# Design review: an antibody Fv against a putative bacterial endonuclease

The target was a putative endonuclease from bacteria.

Target sequence: MKKSNVYLLTNKYNTVIYVGVTTDLVRRIYEHKTGVFRGFSYRYNCTKLVYYEEYSNMDMAIEREKQIKAGNRRRKEYLIRSTNPEWVDLAKEWLFPYV

Starting Fv, numbered sequentially along each chain: VH: DVQLKQSGSSLVQPSQSLSVTCTVSGFSLSKYIVHWVRQSPGKGLEWLGVIYQLDRTSYNAAFISRLSITKDNSKSQVFFKMNSLQARDTAIYYCARLGVYEEDGKYRDYWGQGTSVTVSS VL: DIQVTQTPSSLSASLGGKVTITCKTSQDVDYDMAWYQHKPGKGPRLLIHYADELAPGIPSRFSGSGSGRDYSFSISNLEPEDIATYYCLQQRTPYTFGGGTKLEIK

Predicted complex (target, then binder):
Amino acid sequence: MKKSNVYLLTNKYNTVIYVGVTTDLVRRIYEHKTGVFRGFSYRYNCTKLVYYEEYSNMDMAIEREKQIKAGNRRRKEYLIRSTNPEWVDLAKEWLFPYV
Amino acid sequence: DVQLKQSGSSLVQPSQSLSVTCTVSGFSLSKYIVHWVRQSPGKGLEWLGVIYQLDRTSYNAAFISRLSITKDNSKSQVFFKMNSLQARDTAIYYCARLGVYEEDGKYRDYWGQGTSVTVSS
Amino acid sequence: DIQVTQTPSSLSASLGGKVTITCKTSQDVDYDMAWYQHKPGKGPRLLIHYADELAPGIPSRFSGSGSGRDYSFSISNLEPEDIATYYCLQQRTPYTFGGGTKLEIK
Repeated sequence: MKKSNVYLLTNKYNTVIYVGVTTDLVRRIYEHKTGVFRGFSYRYNCTKLVYYEEYSNMDMAIEREKQIKAGNRRRKEYLIRSTNPEWVDLAKEWLFPYV
Repeated sequence: DVQLKQSGSSLVQPSQSLSVTCTVSGFSLSKYIVHWVRQSPGKGLEWLGVIYQLDRTSYNAAFISRLSITKDNSKSQVFFKMNSLQARDTAIYYCARLGVYEEDGKYRDYWGQGTSVTVSS
Repeated sequence: DIQVTQTPSSLSASLGGKVTITCKTSQDVDYDMAWYQHKPGKGPRLLIHYADELAPGIPSRFSGSGSGRDYSFSISNLEPEDIATYYCLQQRTPYTFGGGTKLEIK
């Protein structure tokens, strides 16, 4: 079965955090970086992947996404610091074969 | 299953170097970070350092001049090196993946078995 | 580096009683505080993270609280298995353990 992901994006200045969920993280991050989505993340230039969690089914990922969205910024920052204390783009070295 | 397996115990002479290899399984070093902690009779638990994504590191200021943490993602190995050991560095050294949310939604630590290091006088 | 002052350094308490341990940090760590149990011959065991969240499998008689620079950890209904050394860990990189609190029963 495909793995599902909950992920956090931010802008260059780490001032806006977007929470998303997907069944194809690599493709979804490519779409965010190339401006395919014209919603909130596009409006605030949220293209830097700073955190993600992996789930064996989409229902668990959706519930986790809702939980994270409902939390305050402090809680989201705690998650990011747990694995990415310097807030680097975790997708910086990813290969995007969707050319 | 997540596991961290450390190289065995060592006897080190004063001023020499300690090297410990932490071999991980069940997770990727490209996503998760590994911390180093020691337990000594004199100071209890001490956090030593961490290696992040993109091979970036952060060290406890008291150790930064003699500590080097590196990794090889393809071999699933983290390498800990500490120079200029003295008797006070006698301790059990641990590698650990500290607290992250896992696929079952639960927040867990995973610790290596520890490497006992004795610095002879 | 953020300094952490953990008090007391040792405690003696009766079975069924309650103890409280405190950690003060030199800077605001904004809930990034964890609590660990350490017993001889075993690796450290996570009890609490994010100041007040119990780790999986940890009994509710363990609790944490605090904010800013001031954090507390309590054990109620003390049992013999609680004999250990307890540490706080501030989790703003670089991390810092507190100095530890050795708990004895009696």

All structures and changes in binding were predicted, not measured.

## Trial 1

For predicted binding, heavy-chain Y32T and G105S with light-chain E53M and R92N were strongly detrimental. Light-chain E53 had formed a salt bridge with target R75, which methionine could not make, and light-chain R92 had lain against target R81. No reliable complex emerged, and no single substitution could be blamed.

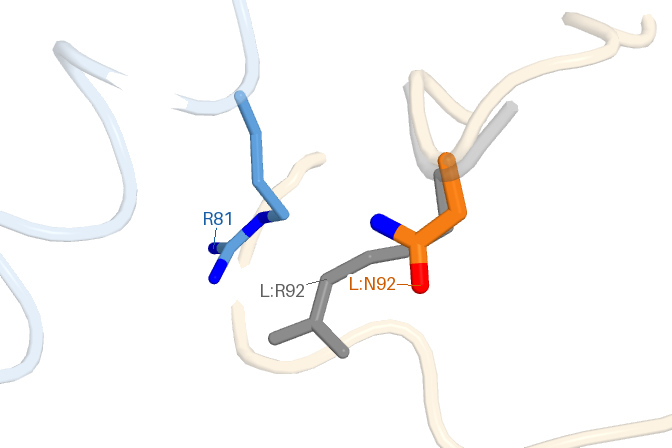
Light-chain R92N beside target R81, with the old side chain gray, the new one orange and the target blue. Here and below, any dashes link polar atoms that lie close in one sampled model; the text goes by what most predictions agree on, which may be fewer bonds.

## Trial 2

The form with heavy-chain K31G and light-chain Y31L was predicted to grip the target less tightly than the incumbent. The original side chains rested on target Y52 and R74, respectively, whereas their smaller replacements only grazed them. Heavy-chain Q53 also lost its hydrogen bond to the target T83 backbone.

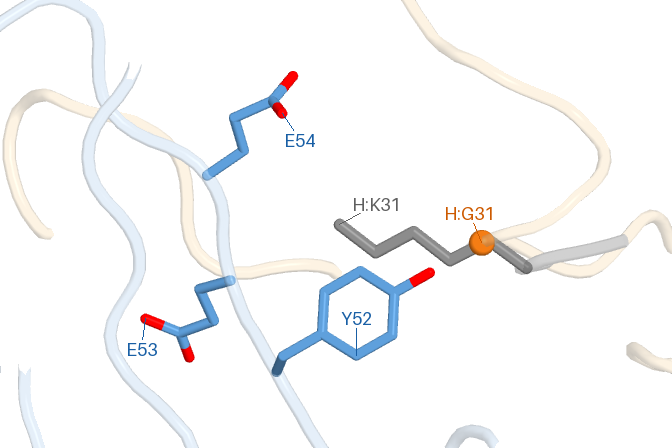
Heavy-chain K31G near target Y52, E53 and E54.

## Trial 3

With light-chain R92I, binding was expected to be far poorer. Arginine had packed against target R81 despite their shared positive charge. Its long side chain may have been worth the repulsion, but the variant gave no dependable structure to confirm this.

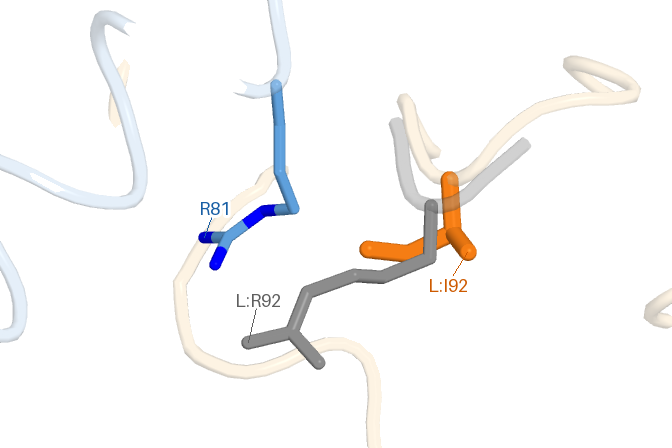
Light-chain R92I beside target R81.

## Trial 4

Light-chain Y50W weakened the predicted interaction. Both rings lay against the helical target residues R74, R75 and Y78, so the contacts did not explain the loss. The bulkier indole may have fitted less comfortably.

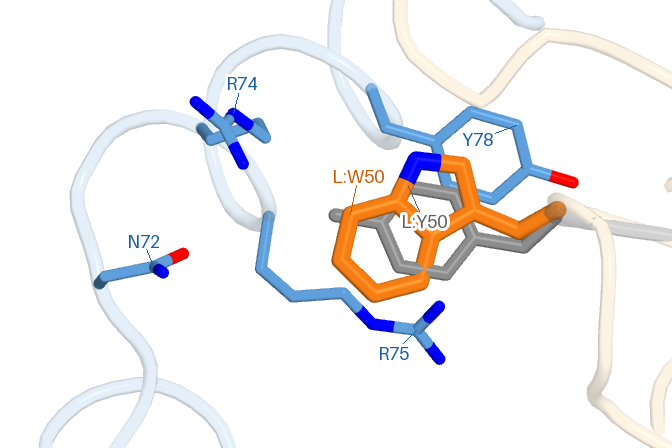
Light-chain Y50W among target R74, R75 and Y78.

## Trial 5

As far as modelled binding went, heavy-chain L54I with Y101I was highly detrimental. Heavy-chain L54 had touched target V88, while Y101, in CDR-H3, had packed against target R64 and L79 and hydrogen-bonded to R75. An isoleucine side chain could not supply that bond, though the variant could not be placed reliably enough to inspect.

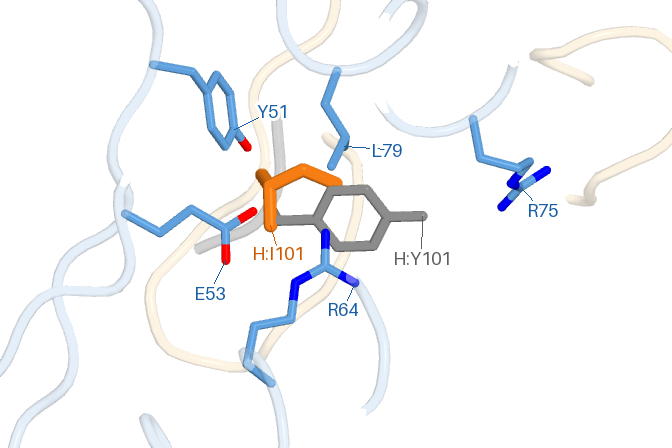
Heavy-chain Y101I near target R64, R75 and L79.

## Trial 6

The heavy-chain Y101T form was computed to hold the target less tightly. Threonine reached target E53 but gave up the tyrosine's contacts with R64, R75 and L79, apparently a poor exchange.

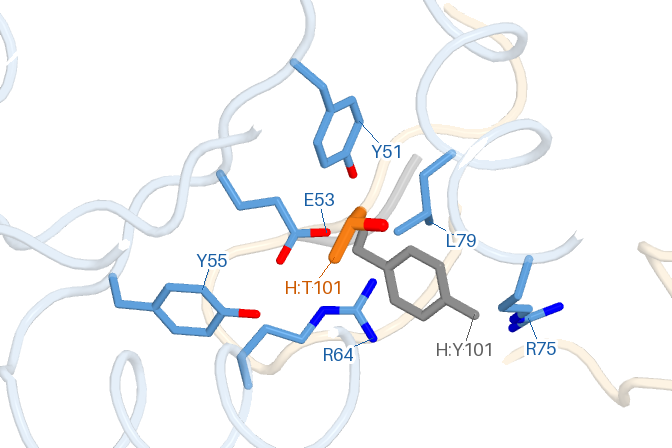
Heavy-chain Y101T with target E53, R64, R75 and L79.

## Trial 7

Once heavy-chain Y101L was made, predicted binding was far poorer. No trustworthy complex formed, suggesting that hydrophobic bulk alone could not replace tyrosine against target R64, R75 and L79.

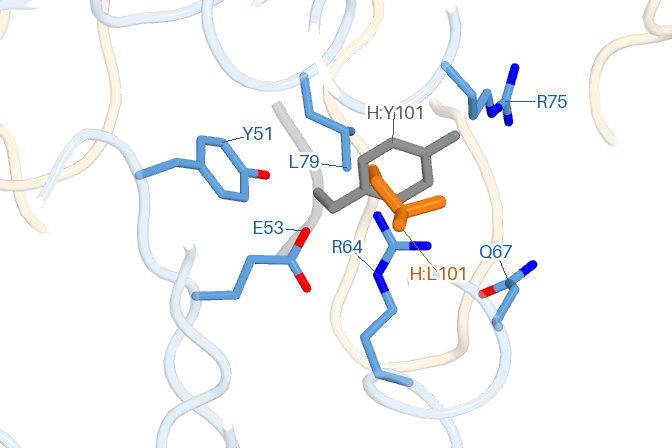
Heavy-chain Y101L near target R64, R75 and L79.

## Trial 8

Heavy-chain K31R with light-chain T93L strengthened the predicted interaction, and this variant replaced the starting design as the incumbent. In CDR-H1, arginine kept the packing against target Y52 and added a hydrogen bond to its backbone. In CDR-L3, leucine settled onto the nonpolar ring of target P85, which threonine had only brushed. Either gain could have outweighed the packing lost elsewhere, at target Y55, T83 and L90.

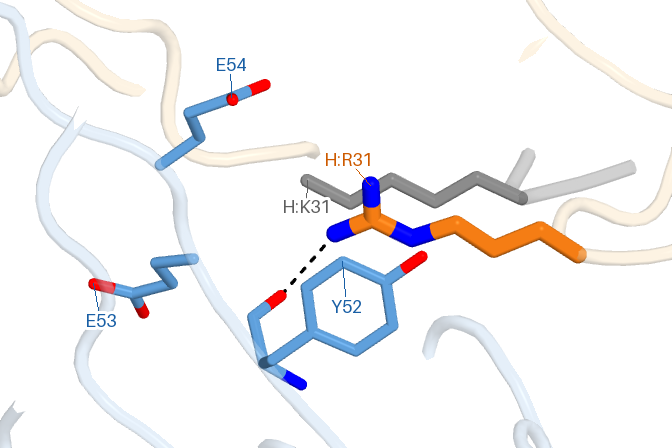
Heavy-chain K31R beside target Y52, E53 and E54.

## Trial 9

For computed binding, heavy-chain Y101N, E103Y and G105K with light-chain L93Y were detrimental. Asparagine made hydrogen bonds with target Y51 and Y55, lysine met Y55, and the light-chain tyrosine still covered target P85. However, heavy-chain position 101 let go of target R75 and L79, and position 103 lost its salt bridge with target K3. These losses may have dominated.

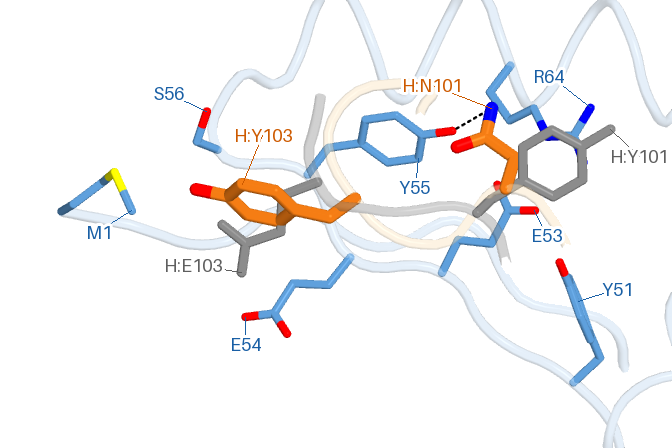
Heavy-chain Y101N and E103Y near target Y51, E53, E54 and Y55.

## Trial 10

The heavy-chain Y101P form had a looser predicted grip. Proline retained target L79 but lost the packing against target E53 and the hydrogen bond to R75. Heavy-chain E103 also parted from target K3, perhaps because proline reshaped the loop. New contacts elsewhere evidently did not compensate.

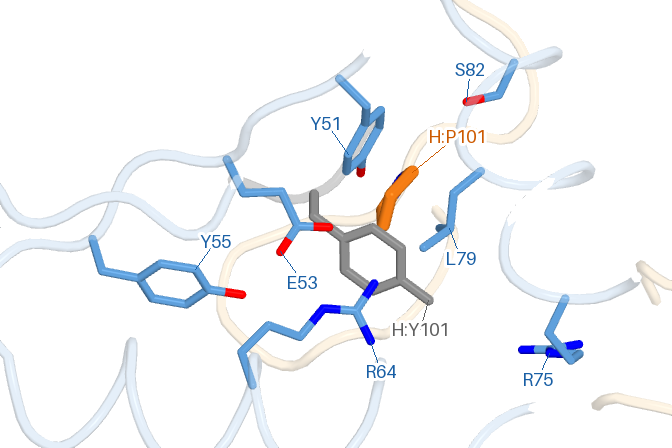
Heavy-chain Y101P with target E53, R75 and L79.

## Trial 11

With heavy-chain Y52G and light-chain V29I, D30E and E53D, binding was expected to be poorer. Both acidic replacements preserved their salt bridges, to target R74 and R75, and light-chain position 29 made no lasting contact either way. The likeliest cost was removing the CDR-H2 tyrosine from target P85 and E86, although this was not isolated.

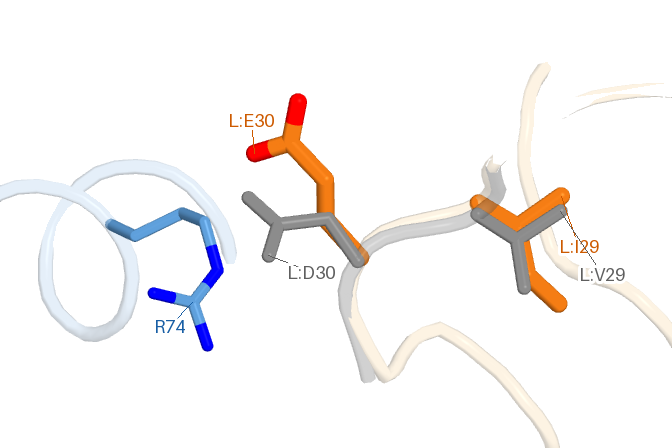
Light-chain D30E and V29I with target R74.

## Trial 12

Together, heavy-chain Q53L, G99T, Y101P and E103Q strengthened the modelled interaction, and all four entered the incumbent. Leucine traded a hydrogen bond to the target T83 backbone for packing against N84, threonine skimmed target Y78 and S82, and proline rested on target L79.

Heavy-chain Q103 surrendered the salt bridge to target K3 but removed a negative charge beside target E54. It hydrogen-bonded to that residue's backbone and engaged target Y55 through packing and a backbone hydrogen bond. Since proline alone had been unfavorable, its companions presumably offset or accommodated it.

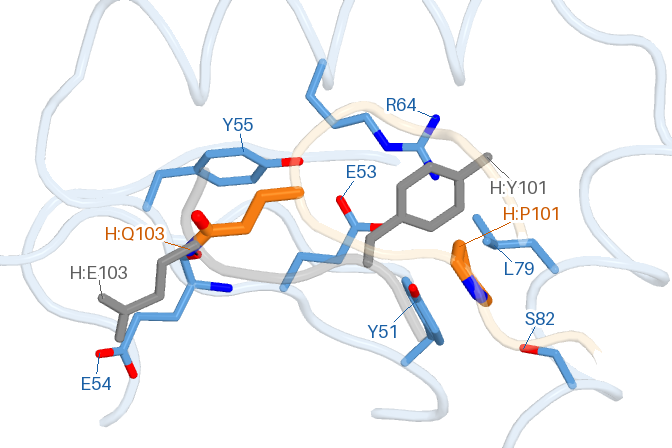
Heavy-chain Y101P and E103Q near target E54, Y55 and L79.

## Trial 13

As far as predicted binding went, heavy-chain L54F with P101L was severely detrimental. Phenylalanine extended from target V88 to K92 and E93, and leucine added target R64, but heavy-chain Q103 lost its backbone hydrogen bond to target Y55. The contacts hardly explained so large a drop, though leucine at 101 had also fared badly alone.

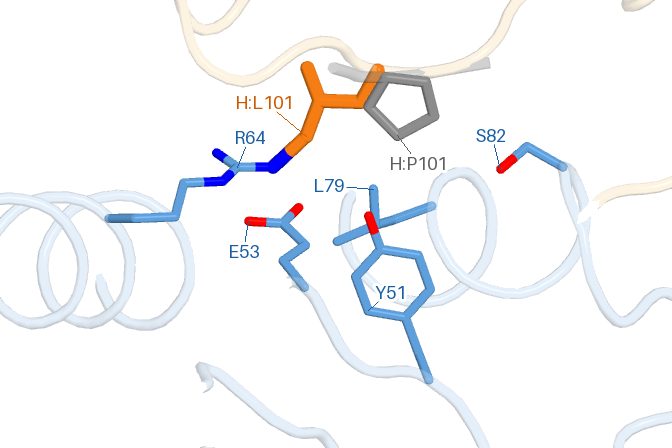
Heavy-chain P101L near target R64 and L79.

## Trial 14

The form with heavy-chain R31G, Y52I and L54K and light-chain L93M was predicted to grip far less tightly. Glycine forfeited the hydrogen bond to target Y52, and lysine left the nonpolar target V88, while isoleucine and methionine kept their predecessors' contacts. The binder also shifted on the target, further obscuring each substitution's share.

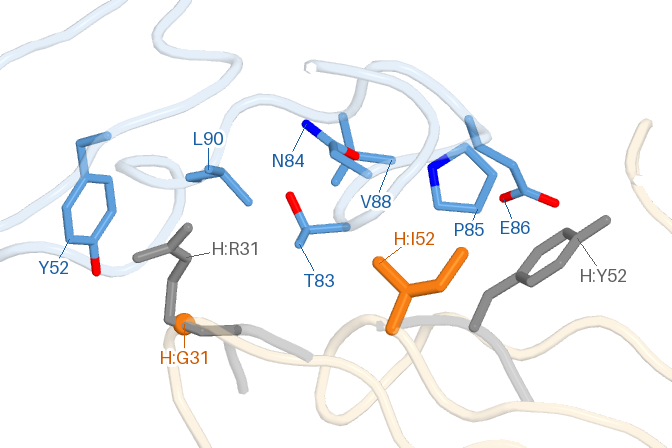
Heavy-chain Y52I and R31G with target Y52, T83, P85 and E86.

## Trial 15

With heavy-chain V100T, binding was expected to be better, and the substitution was kept. Valine had pressed against target T83, whereas threonine only lightly touched S82 and T83, and neighboring heavy-chain P101 gained packing against target Y51. A similarly sized but more polar residue may have let the loop settle more favorably.

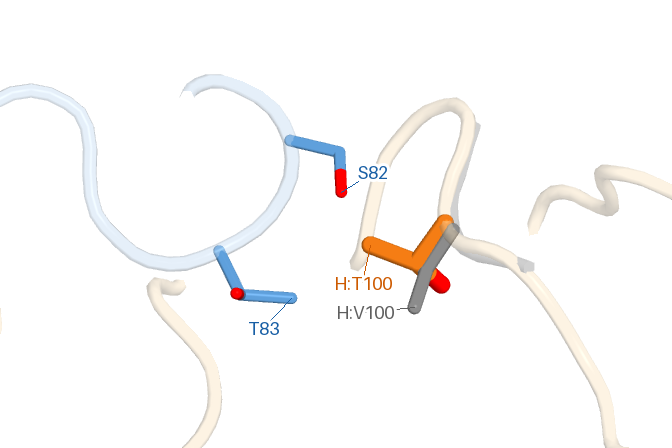
Heavy-chain V100T beside target S82 and T83.

## The resulting design and what the predictions favored

The best design carried heavy-chain K31R, Q53L, G99T, V100T, Y101P and E103Q with light-chain T93L. It was predicted to bind far better than the starting Fv, with a confidently modelled interface.

Final sequence: VH: DVQLKQSGSSLVQPSQSLSVTCTVSGFSLSRYIVHWVRQSPGKGLEWLGVIYLLDRTSYNAAFISRLSITKDNSKSQVFFKMNSLQARDTAIYYCARLTTPEQDGKYRDYWGQGTSVTVSS VL: DIQVTQTPSSLSASLGGKVTITCKTSQDVDYDMAWYQHKPGKGPRLLIHYADELAPGIPSRFSGSGSGRDYSFSISNLEPEDIATYYCLQQRLPYTFGGGTKLEIK

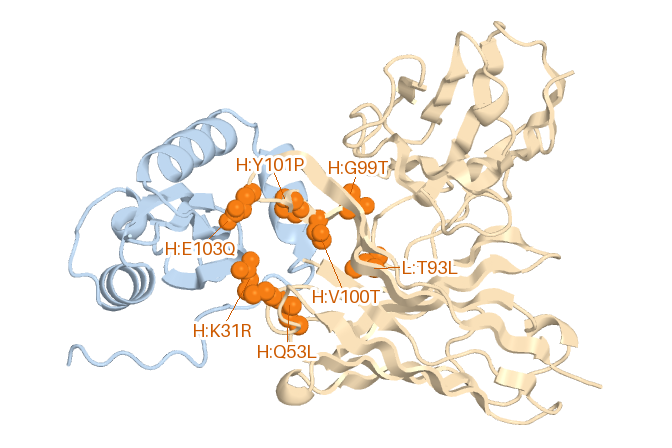
The final complex, with the target pale blue, the binder pale orange and side chains differing from the start as orange spheres.

On the light chain, the predictions favored acidic residues at 30, 32 and 53, facing target R74, R81 and R75, respectively. Light-chain H49 and Y50 covered target Y78, and nonpolar L93 met target P85.

On the heavy chain, they favored arginine at 31 for the target Y52 backbone, tyrosine at 52 over target P85 and E86, leucines at 53 and 54 around target V88, and R56 paired with target E86. CDR-H3 did best with threonines at 99 and 100, proline at 101 and neutral, hydrogen-bonding glutamine at 103. Most of these preferences rested on combined substitutions or on residues never varied.

The clearest things to avoid were light-chain R92I and Y50W, leucine at heavy-chain 101, and threonine or proline there without accompanying changes. Glycine at heavy-chain 31 or 52 appeared only in variants with poorer predicted binding.